Mutating a minibinder against a HAD family hydrolase

The target, a HAD hydrolase family protein from the Patescibacteria group: MTNEELQSKLSSFKGLMLDADGVWFTGHEYRAVIDGKVSIMKKRHFHDGQGLSFLRALGIKIVFATGEGEPLVSIVEKINDLPSVRSGEWASVELITDELKKDGKVPSLEAWMHKHGITWAECAYLGDDRTDLEAMQKVGLKVAPQNARRLIKKIADINLETAGGEGAVREFTELVLDARGIDEATLPAA

The starting design, an 86-residue minibinder: DEDFEVLLYDLDSGGTTSISNPEDGDEDKFKKLLKKARKKLPKVLKKQGVDIDDVDPDDKEMFVFFVLYAMKKKAKSLKVYVEDVS

Predicted structure:
């Protein structure tokens, strides 16, 4: 992809698809067995939250596609309960989980795109590993965090310098704002 | 770390909490509990056959939050693990 084509895609895409582990979270899952009961922990970066909010303020439709529901379900619920989202000022964030186990991510993402009237060519995908490959091969803009595996980096249009869960979503957001000529100081803080 | 959030999901209750933030806003109490949790971690790992000096520093920080959570629940047993699931 030429630099001119890349800037055009950054300026015009309408949908963002994200993996969770290795993109929004650091990709390590911490587990404990506490009196015979299992708890899990994951880590995310606050800068990515603000980055996602900037993209939503631009009207970009956002979906997480992951095989694991929690803790992401709770995060998405909190984001969608923000006053800016409840007032209708910002788009909500969507989540696709359990249906991914049988057929991978593509069929559910196609249904999501159809619902929003957007095409594969109008979407960006931020992914890091093998489960992202088929969807990433279809989108107009392919984005990989620093920690992405080589099969993903090989097809990516953008290889970010920042690792997933460490600010990669924020780095991508800033590239989008730059391409669109938008000063983030003019966007809402939350 | 001020830039990160650590989220704990309890598979039994189905609840999620931000374990890296003070629950009641009392930061001094939270810091004291973290200090206690850090002191307990070597013994927890030793019971699993793990030398704390062999554990990645980032994993140690996450395991400290599990010890903290176990202390809050007054748990009698705790085992901790990490997996790459990306």
């Amino acid at each position: 992809m030429t630099n001119e084509e890349l800037q055009s895609k950054l300026s015009s895409f309408k949908g963002l698809m994200l993996d969770a582990d290795g993109v929004w979270f650091t990709g390590h899952e911490y587990r404990a067995v506490i009196d015979g009961k299992v708890s899990i922990m994951k880590k995310r970066h606050f800068h990515d939250g603000q980055g996602l909010s900037f993209l939503r303020a631009l009207g970009i439709k956002i979906v997480f596609a992951t095989g694991e529901g929690e803790p992401l379900v709770s995060i998405v619920e909190k984001i969608n309960d923000l006053p800016s989202v409840r007032s209708g000022e910002w788009a909500s964030v969507e989540l696709i989980t359990d249906e991914l186990k049988k057929d991978g991510k593509v069929p559910s993402l196609e249904a999501w795109m159809h619902k929003h009237g957007i095409t594969w060519a109008e979407c960006a995908y931020l992914g890091d590993d093998r489960t992202d490959l088929e969807a990433m091969q279809k989108v107009g803009l392919k984005v990989a965090p620093q920690n992405a595996r080589r099969l993903i980096k090989k097809i990516a249009d953008i290889n970010l310098e920042t690792a997933g869960g460490e600010g990669a979503v924020r780095e991508f957001t800033e590239l989008v704002l730059d391409a669109r000529g938008i000063d983030e100081a003019t966007l809402p803080a939350a | 770390d001020e830039d990160f959030e650590v989220l704990l999901y309890d598979l039994d209750s189905g609840g999620t909490t931000s374990i890296s933030n003070p629950e009641d806003g009392d930061e001094d109490k939270f810091k004291k509990l973290l200090k206690k949790a850090r002191k307990k971690l070597p013994k927890v790992l030793k019971k699993q056959g793990v030398d704390i000096d062999d554990v990645d520093p980032d994993d140690k920080e996450m395991f400290v939050f599990f010890v903290l959570y176990a202390m809050k629940k007054k748990a009698k047993s705790l085992k901790v693990y990490v997996e790459d699931v990306s």

The site centred on two strands of the target, His28 to Ile34 and Lys37 to His45, joined by a turn at Asp35, with Pro71, Ser74 and Ile75 on a helix nearby. The binder's first strand paired with the Lys37 strand, its third strand paired with the His28 strand, and its second helix lay across both. All structures, and all verdicts on whether binding rose, fell or held, came from computation rather than measurement. Each step mutated the working design, the best one so far, and was compared with it.

Step 1 was Leu7→Met + Tyr69→Pro. For this variant, the predicted strength of binding shrank. On the binder's first strand, Met7 kept leucine's backbone hydrogen bonding to the target's Lys42 and its packing against Pro71 and Ile75. On the second helix, Pro69 nearly lost the contact tyrosine had made with the target's Ile34. Proline also disrupts helices, making it the likelier culprit.

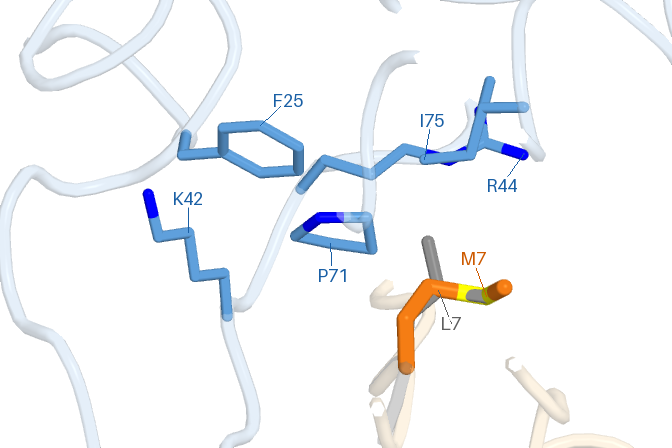
Leu7→Met near the target's Lys42, Pro71 and Ile75, with the old side chain gray, the new one orange and target residues blue. Only one of the repeated predictions is pictured each time, with dashes for its possible hydrogen bonds; the discussion ignores those that don't recur across predictions.

Step 2, Ala70→Leu + Lys76→Tyr, showed sharply reduced predicted binding. The binder's Ala70 had grazed the target's Ile34, but the larger leucine found no lasting contact. In the following loop, Tyr76 lost the backbone hydrogen bond to the target's Asp35, and the binder's Tyr9 also came off Ile40. The added bulk may have fitted poorly around the target's turn.

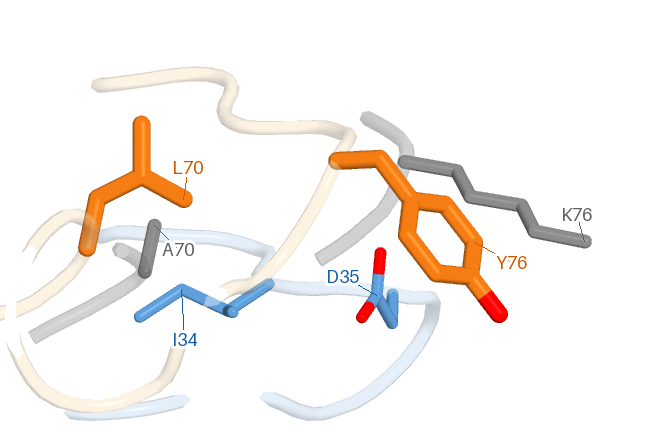
Lys76→Tyr and Ala70→Leu beside the target's Ile34 and Asp35.

Step 3 brought Val6→Arg + Lys79→Ala, and the modelled interaction was undermined. Val6, on the first strand, had rested against the target's Met41 and Lys43. Arginine gave that up and put a positive charge near the target's Arg44, a plausible source of repulsion. Ala79 stayed paired with the target's Val33, but the binder shifted, gaining contacts with Met41 and Arg44 while its Asp3 let go of His45 and Phe46.

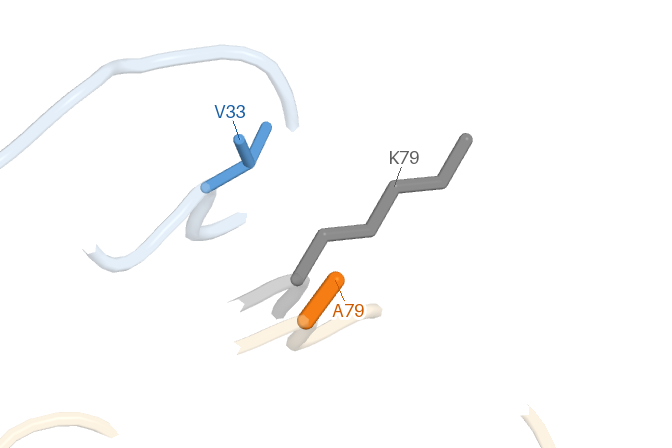
Lys79→Ala opposite the target's Val33.

In step 4, Phe66→Tyr + Ser86→Ala, the computed strength of binding fell. Phe66 reached from the second helix onto both target strands, touching Tyr30 to Ala32 and Ser39 to Met41. Tyrosine added hydrogen bonds to Ser39 and the surrounding backbone, while Ala86, at the binder's tail, kept its hold on the target's Gly27. The new bonds may not have repaid the cost of burying a hydroxyl group.

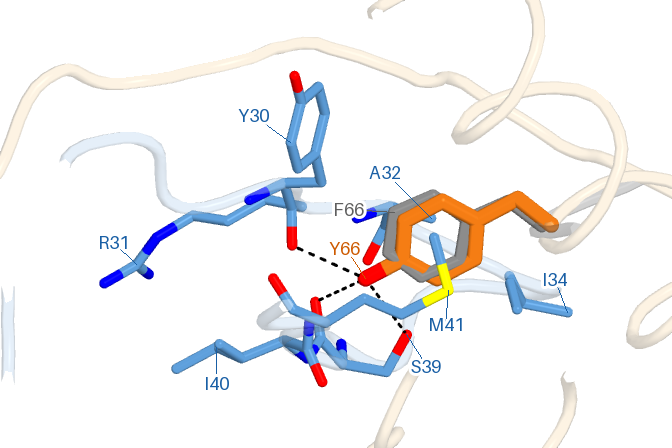
Phe66→Tyr among the target's Tyr30, Ala32, Ser39 and Met41.

Step 5, Lys74→Gly + Lys79→Val, showed improved predicted binding and became the working design. The contacts did not explain why. Binder position 74, in a loop, had no stable contact with the target before or after, and Val79 made the same backbone pairing with the target's Val33 as lysine had. Valine suits strands and glycine suits turns, so either might have steadied the binder's own shape.

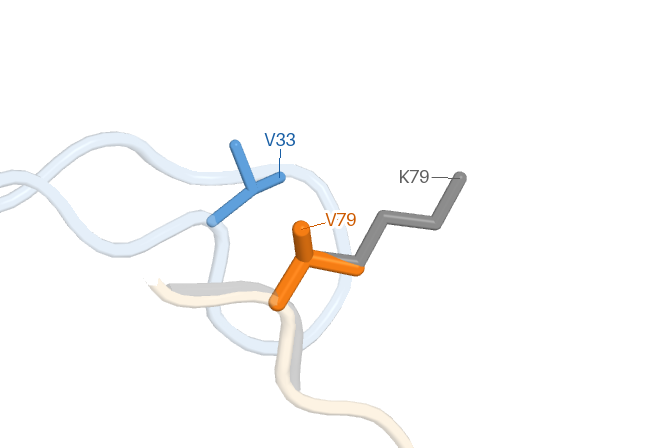
Lys79→Val opposite the target's Val33.

With Leu7→Phe + Asp59→Glu in step 6, the modelled interaction was weakened. Phe7 touched the same target residues as leucine. On the second helix, the longer Glu59 lost aspartate's hydrogen bond and most of its packing with the target's Tyr30, and the binder's Phe63 left that ring too. The loosened grip on Tyr30 may have mattered, though the bulkier Phe7 could also have contributed.

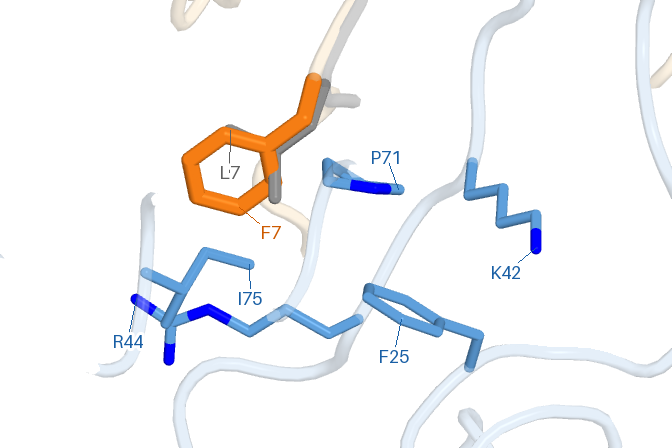
Leu7→Phe near the target's Lys42, Pro71 and Ile75.

For the step 7 variant, Leu78→Ser + Tyr81→Phe, the predicted strength of binding dropped. Both mutations lay on the third strand. Ser78 only brushed the target's Ile34, where leucine had packed and the binder's Ala70 now settled. Phe81 lost its backbone pairing and most of its contact with the target's Arg31, and the binder's Val82 left His28, suggesting that the strand had loosened.

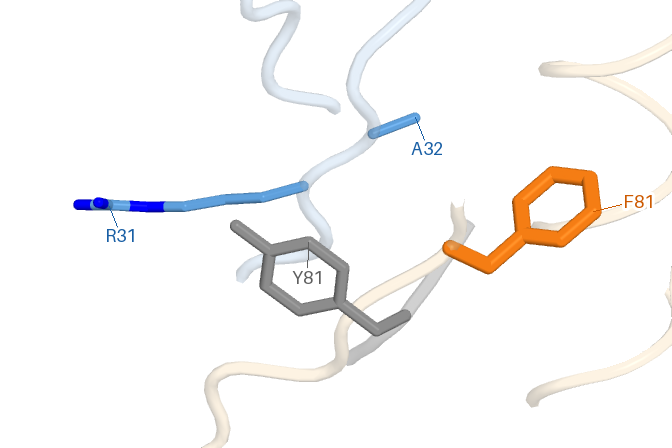
Tyr81→Phe near the target's Arg31 and Ala32, with the old binder laid onto the new pose.

Step 8, Tyr81→Gln + Glu83→Ala, showed essentially unchanged predicted binding, so the working design stayed. Gln81 preserved both pairing and packing with the target's Arg31. Ala83 gave up glutamate's backbone pairing with the target's Glu29 and its salt bridge to Arg31, but also removed a negative charge from beside Glu29. Those effects may have offset each other. Elsewhere, the binder's Tyr9 gained contacts with the target's Glu70 and Pro71, while its hold on Lys37 and Tyr30 slackened.

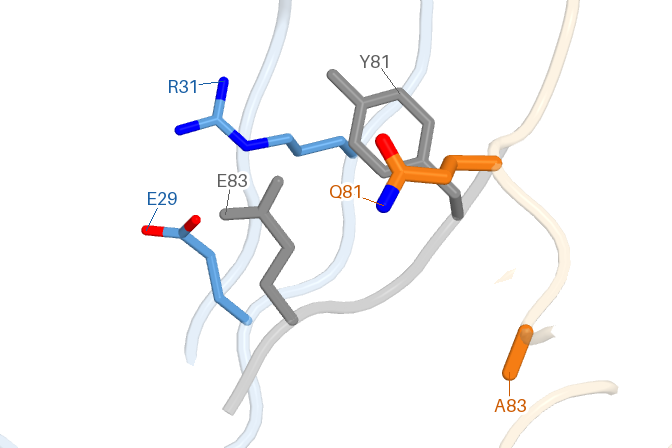
Tyr81→Gln and Glu83→Ala facing the target's Glu29 and Arg31.

Step 9 made Tyr81→Asp + Ser86→Lys, and the modelled interaction suffered. Asp81 stayed paired with and packed against the target's Arg31, but formed no salt bridge despite its opposite charge. Lys86 lost the tail's attachment to the target's Gly27, and the binder's Val82 came away from His28 and Tyr30. Aspartate is a poor strand former, so either mutation could have frayed this end.

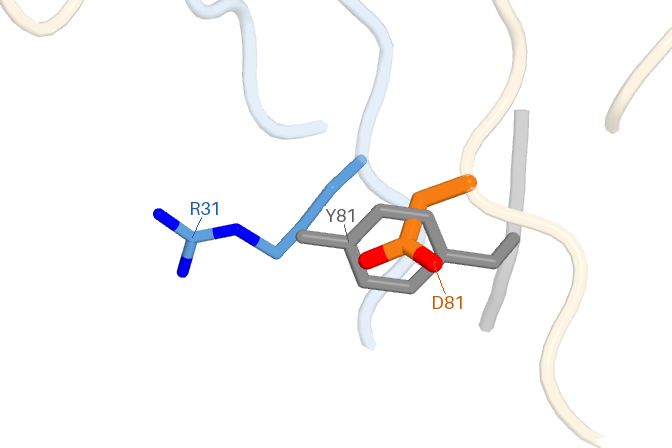
Tyr81→Asp beside the target's Arg31.

For Leu7→Ala + Leu8→Ala in step 10, the computed strength of binding fell steeply. Ala7 kept the backbone pairing with the target's Lys42 but no longer reached Pro71 or Ile75, and Ala8 lost most of leucine's packing on Ser39 and Met41. The binder's tail also left Gly27, while its Asp10 gained a hydrogen bond to Ser39. Backbone pairing apparently could not make up for the missing hydrophobic bulk.

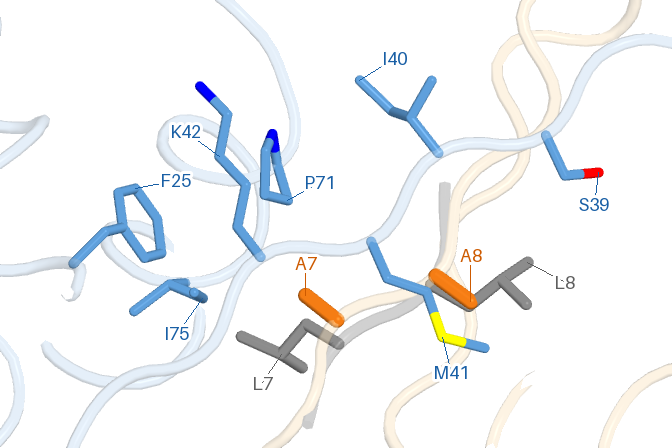
Leu7→Ala and Leu8→Ala near the target's Ser39, Met41, Pro71 and Ile75.

Step 11, Leu7→Asn + Asp12→Glu, showed greatly reduced predicted binding. Asparagine is close to leucine in size and still touched the target's Pro71 and Ile75, but it set a polar amide against nonpolar surface, probably a poor match. In the loop after the first strand, Glu12 remained against the target's Lys37 but lost aspartate's salt bridge.

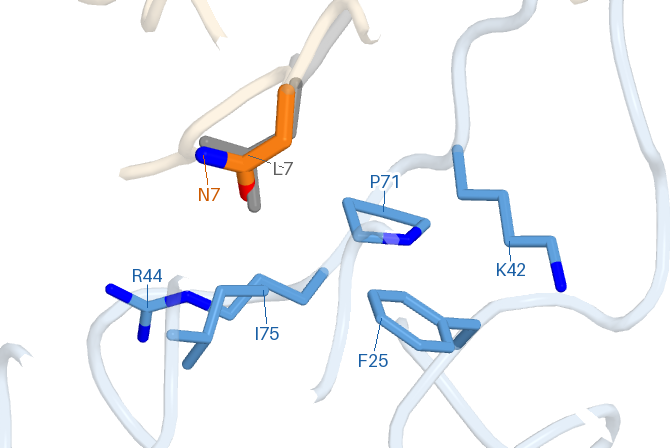
Leu7→Asn against the target's Pro71 and Ile75.

Through Tyr81→Ser + Asp84→Asn in step 12, the modelled interaction was undermined. Ser81 kept its backbone pairing with the target's Arg31 but no longer packed against it. Further along the strand, Asn84 only skimmed the target's Gly27 and His28, as aspartate had. The lost packing was the visible difference, although removing the charge at position 84 may also have counted.

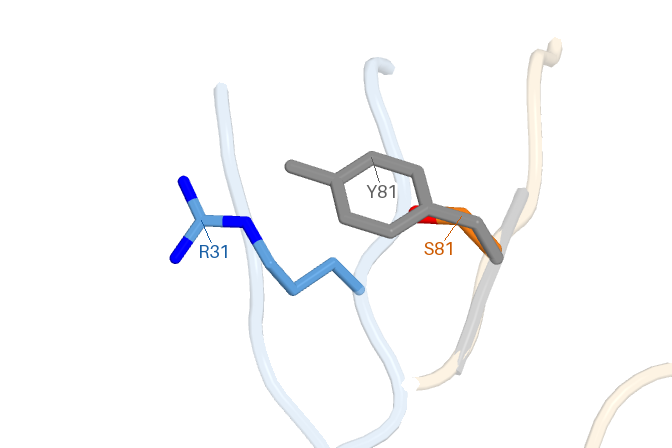
Tyr81→Ser beside the target's Arg31.

For the step 13 variant, Leu7→Gly + Val80→Ala, the predicted strength of binding plunged. Gly7 still paired with the target's Lys42 but had no side chain to offer Pro71 and Ile75. The binder also lost the salt bridge from its Asp12 to Lys37 and the hydrogen bond from its Thr16 to Glu70. Position 80 stayed at the fringe of the target's Arg31 and Ala32, so the emptied position 7 seemed the likelier cause.

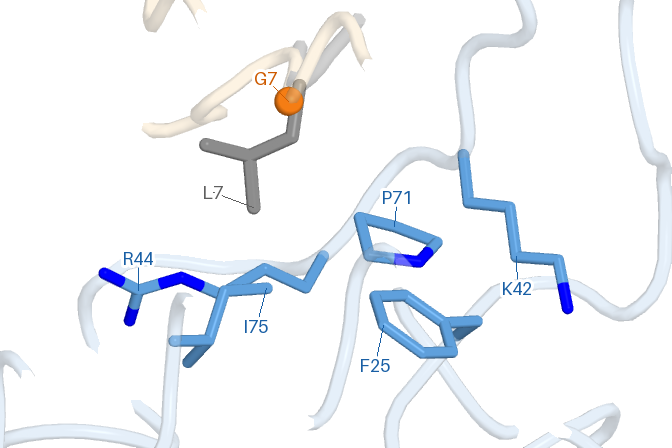
Leu7→Gly near the target's Lys42, Pro71 and Ile75.

Step 14, Leu7→Ala + Tyr9→His, showed much lower predicted binding. This time Ala7 reached the target's Pro71, but it again missed Ile75. His9, on the same strand, kept tyrosine's contacts with the target's Ile40 and Glu70. The salt bridge to Lys37 and some packing on Tyr30 and His28 also vanished. Once more, a small residue at position 7 accompanied a large setback.

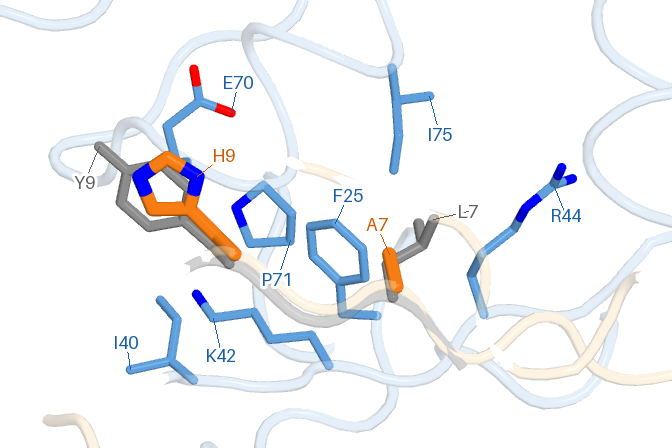
Leu7→Ala and Tyr9→His near the target's Ile40, Glu70, Pro71 and Ile75.

With Phe4→Tyr + Ser77→Tyr in step 15, the modelled interaction was badly undermined, and the binder could not be placed reliably. Phe4, on the first strand, had packed against the target's Lys43, His45 and Glu166. Ser77, in a loop, had hydrogen bonded to the target's Asp35 through both backbone and side chain. A large ring would struggle to copy serine's arrangement, but without a trustworthy structure that remained a guess.

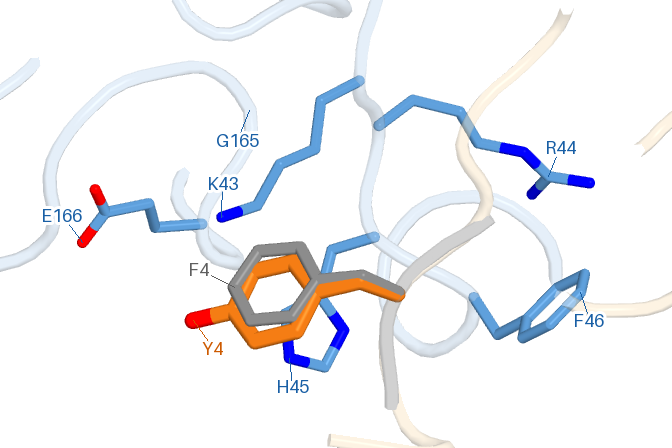
Phe4→Tyr near the target's Lys43, His45 and Glu166.

For Glu5→Tyr + Phe65→Ile in step 16, the computed strength of binding shrank greatly. On the first strand, Tyr5 added packing on the target's Ile75 but gave up the salt bridge to Arg44, and the neighbouring Asp3 and Phe4 lost contacts with the target's His45 and Phe46. On the second helix, Ile65 still touched the target's Met41. Glutamate's charge may have helped anchor the start of the strand.

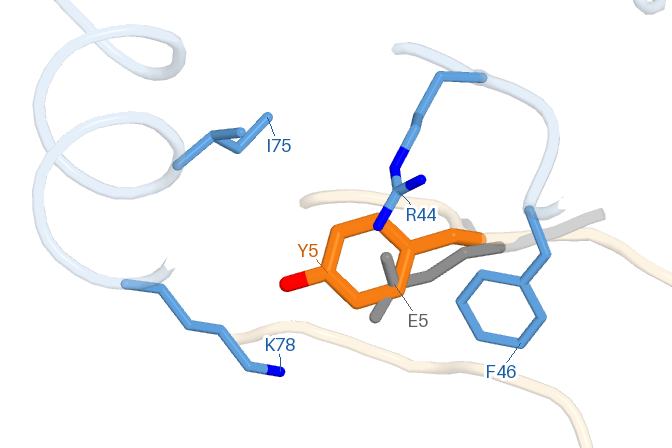
Glu5→Tyr among the target's Arg44, Phe46 and Ile75.

Step 17, Phe66→Leu + Glu83→Arg, showed improved predicted binding and became the working design. Leu66 kept the packing on the target's Tyr30, Arg31, Ala32 and Met41 while releasing Ser39 and Ile40. Arg83 turned the like-charge pairing with the target's Glu29 into a salt bridge, and packed against Arg31, although it now shared that residue's charge. The binder's Ile19 and Ala70 gained packing on Met41 and Ile34 respectively, while its Leu78 left Ile34 and its Thr16 lost the bond to Glu70. Either a better fit or the charge reversal could have driven the gain.

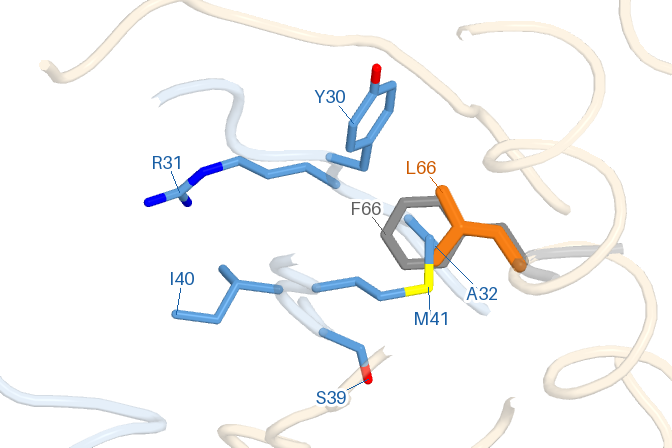
Phe66→Leu among the target's Tyr30, Arg31, Ala32 and Met41.

The best design overall carried Phe66→Leu + Lys74→Gly + Lys79→Val + Glu83→Arg. It was predicted to bind better than the starting design, with a confidently modelled interface.

Its sequence: DEDFEVLLYDLDSGGTTSISNPEDGDEDKFKKLLKKARKKLPKVLKKQGVDIDDVDPDDKEMFVFLVLYAMKKGAKSLVVYVRDVS

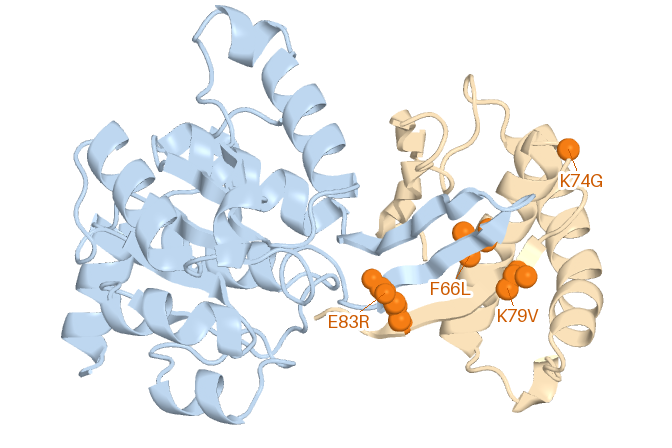
The whole final complex, with the target pale blue, the binder pale orange and the side chains that differ from the start as orange spheres.

The predictions favored a binder that paired with both target strands and covered them with well-fitted hydrophobic side chains. Since mutations came in pairs, each preference was an inference. The most consistent was leucine at binder position 7, against the target's Pro71 and Ile75: variants with methionine or phenylalanine fared worse, and those with alanine, glycine or asparagine far worse. Val6 and Leu8 covered the target's Met41, helped by position 66, where leucine or phenylalanine looked preferable to tyrosine. On the third strand, the predictions favored Val79 alongside Gly74 in the preceding loop, tyrosine or glutamine at 81 against the target's Arg31, and Arg83 facing its Glu29.

Around the edges, the better-ranked designs kept the binder's Glu5 with the target's Arg44, Asp12 with Lys37, Asp59 with Tyr30 and Ser77 with Asp35. The predictions argued against proline in the second helix, a positive charge at position 6, bulky rings beside the Asp35 turn and, most consistently, a small or polar side chain at position 7.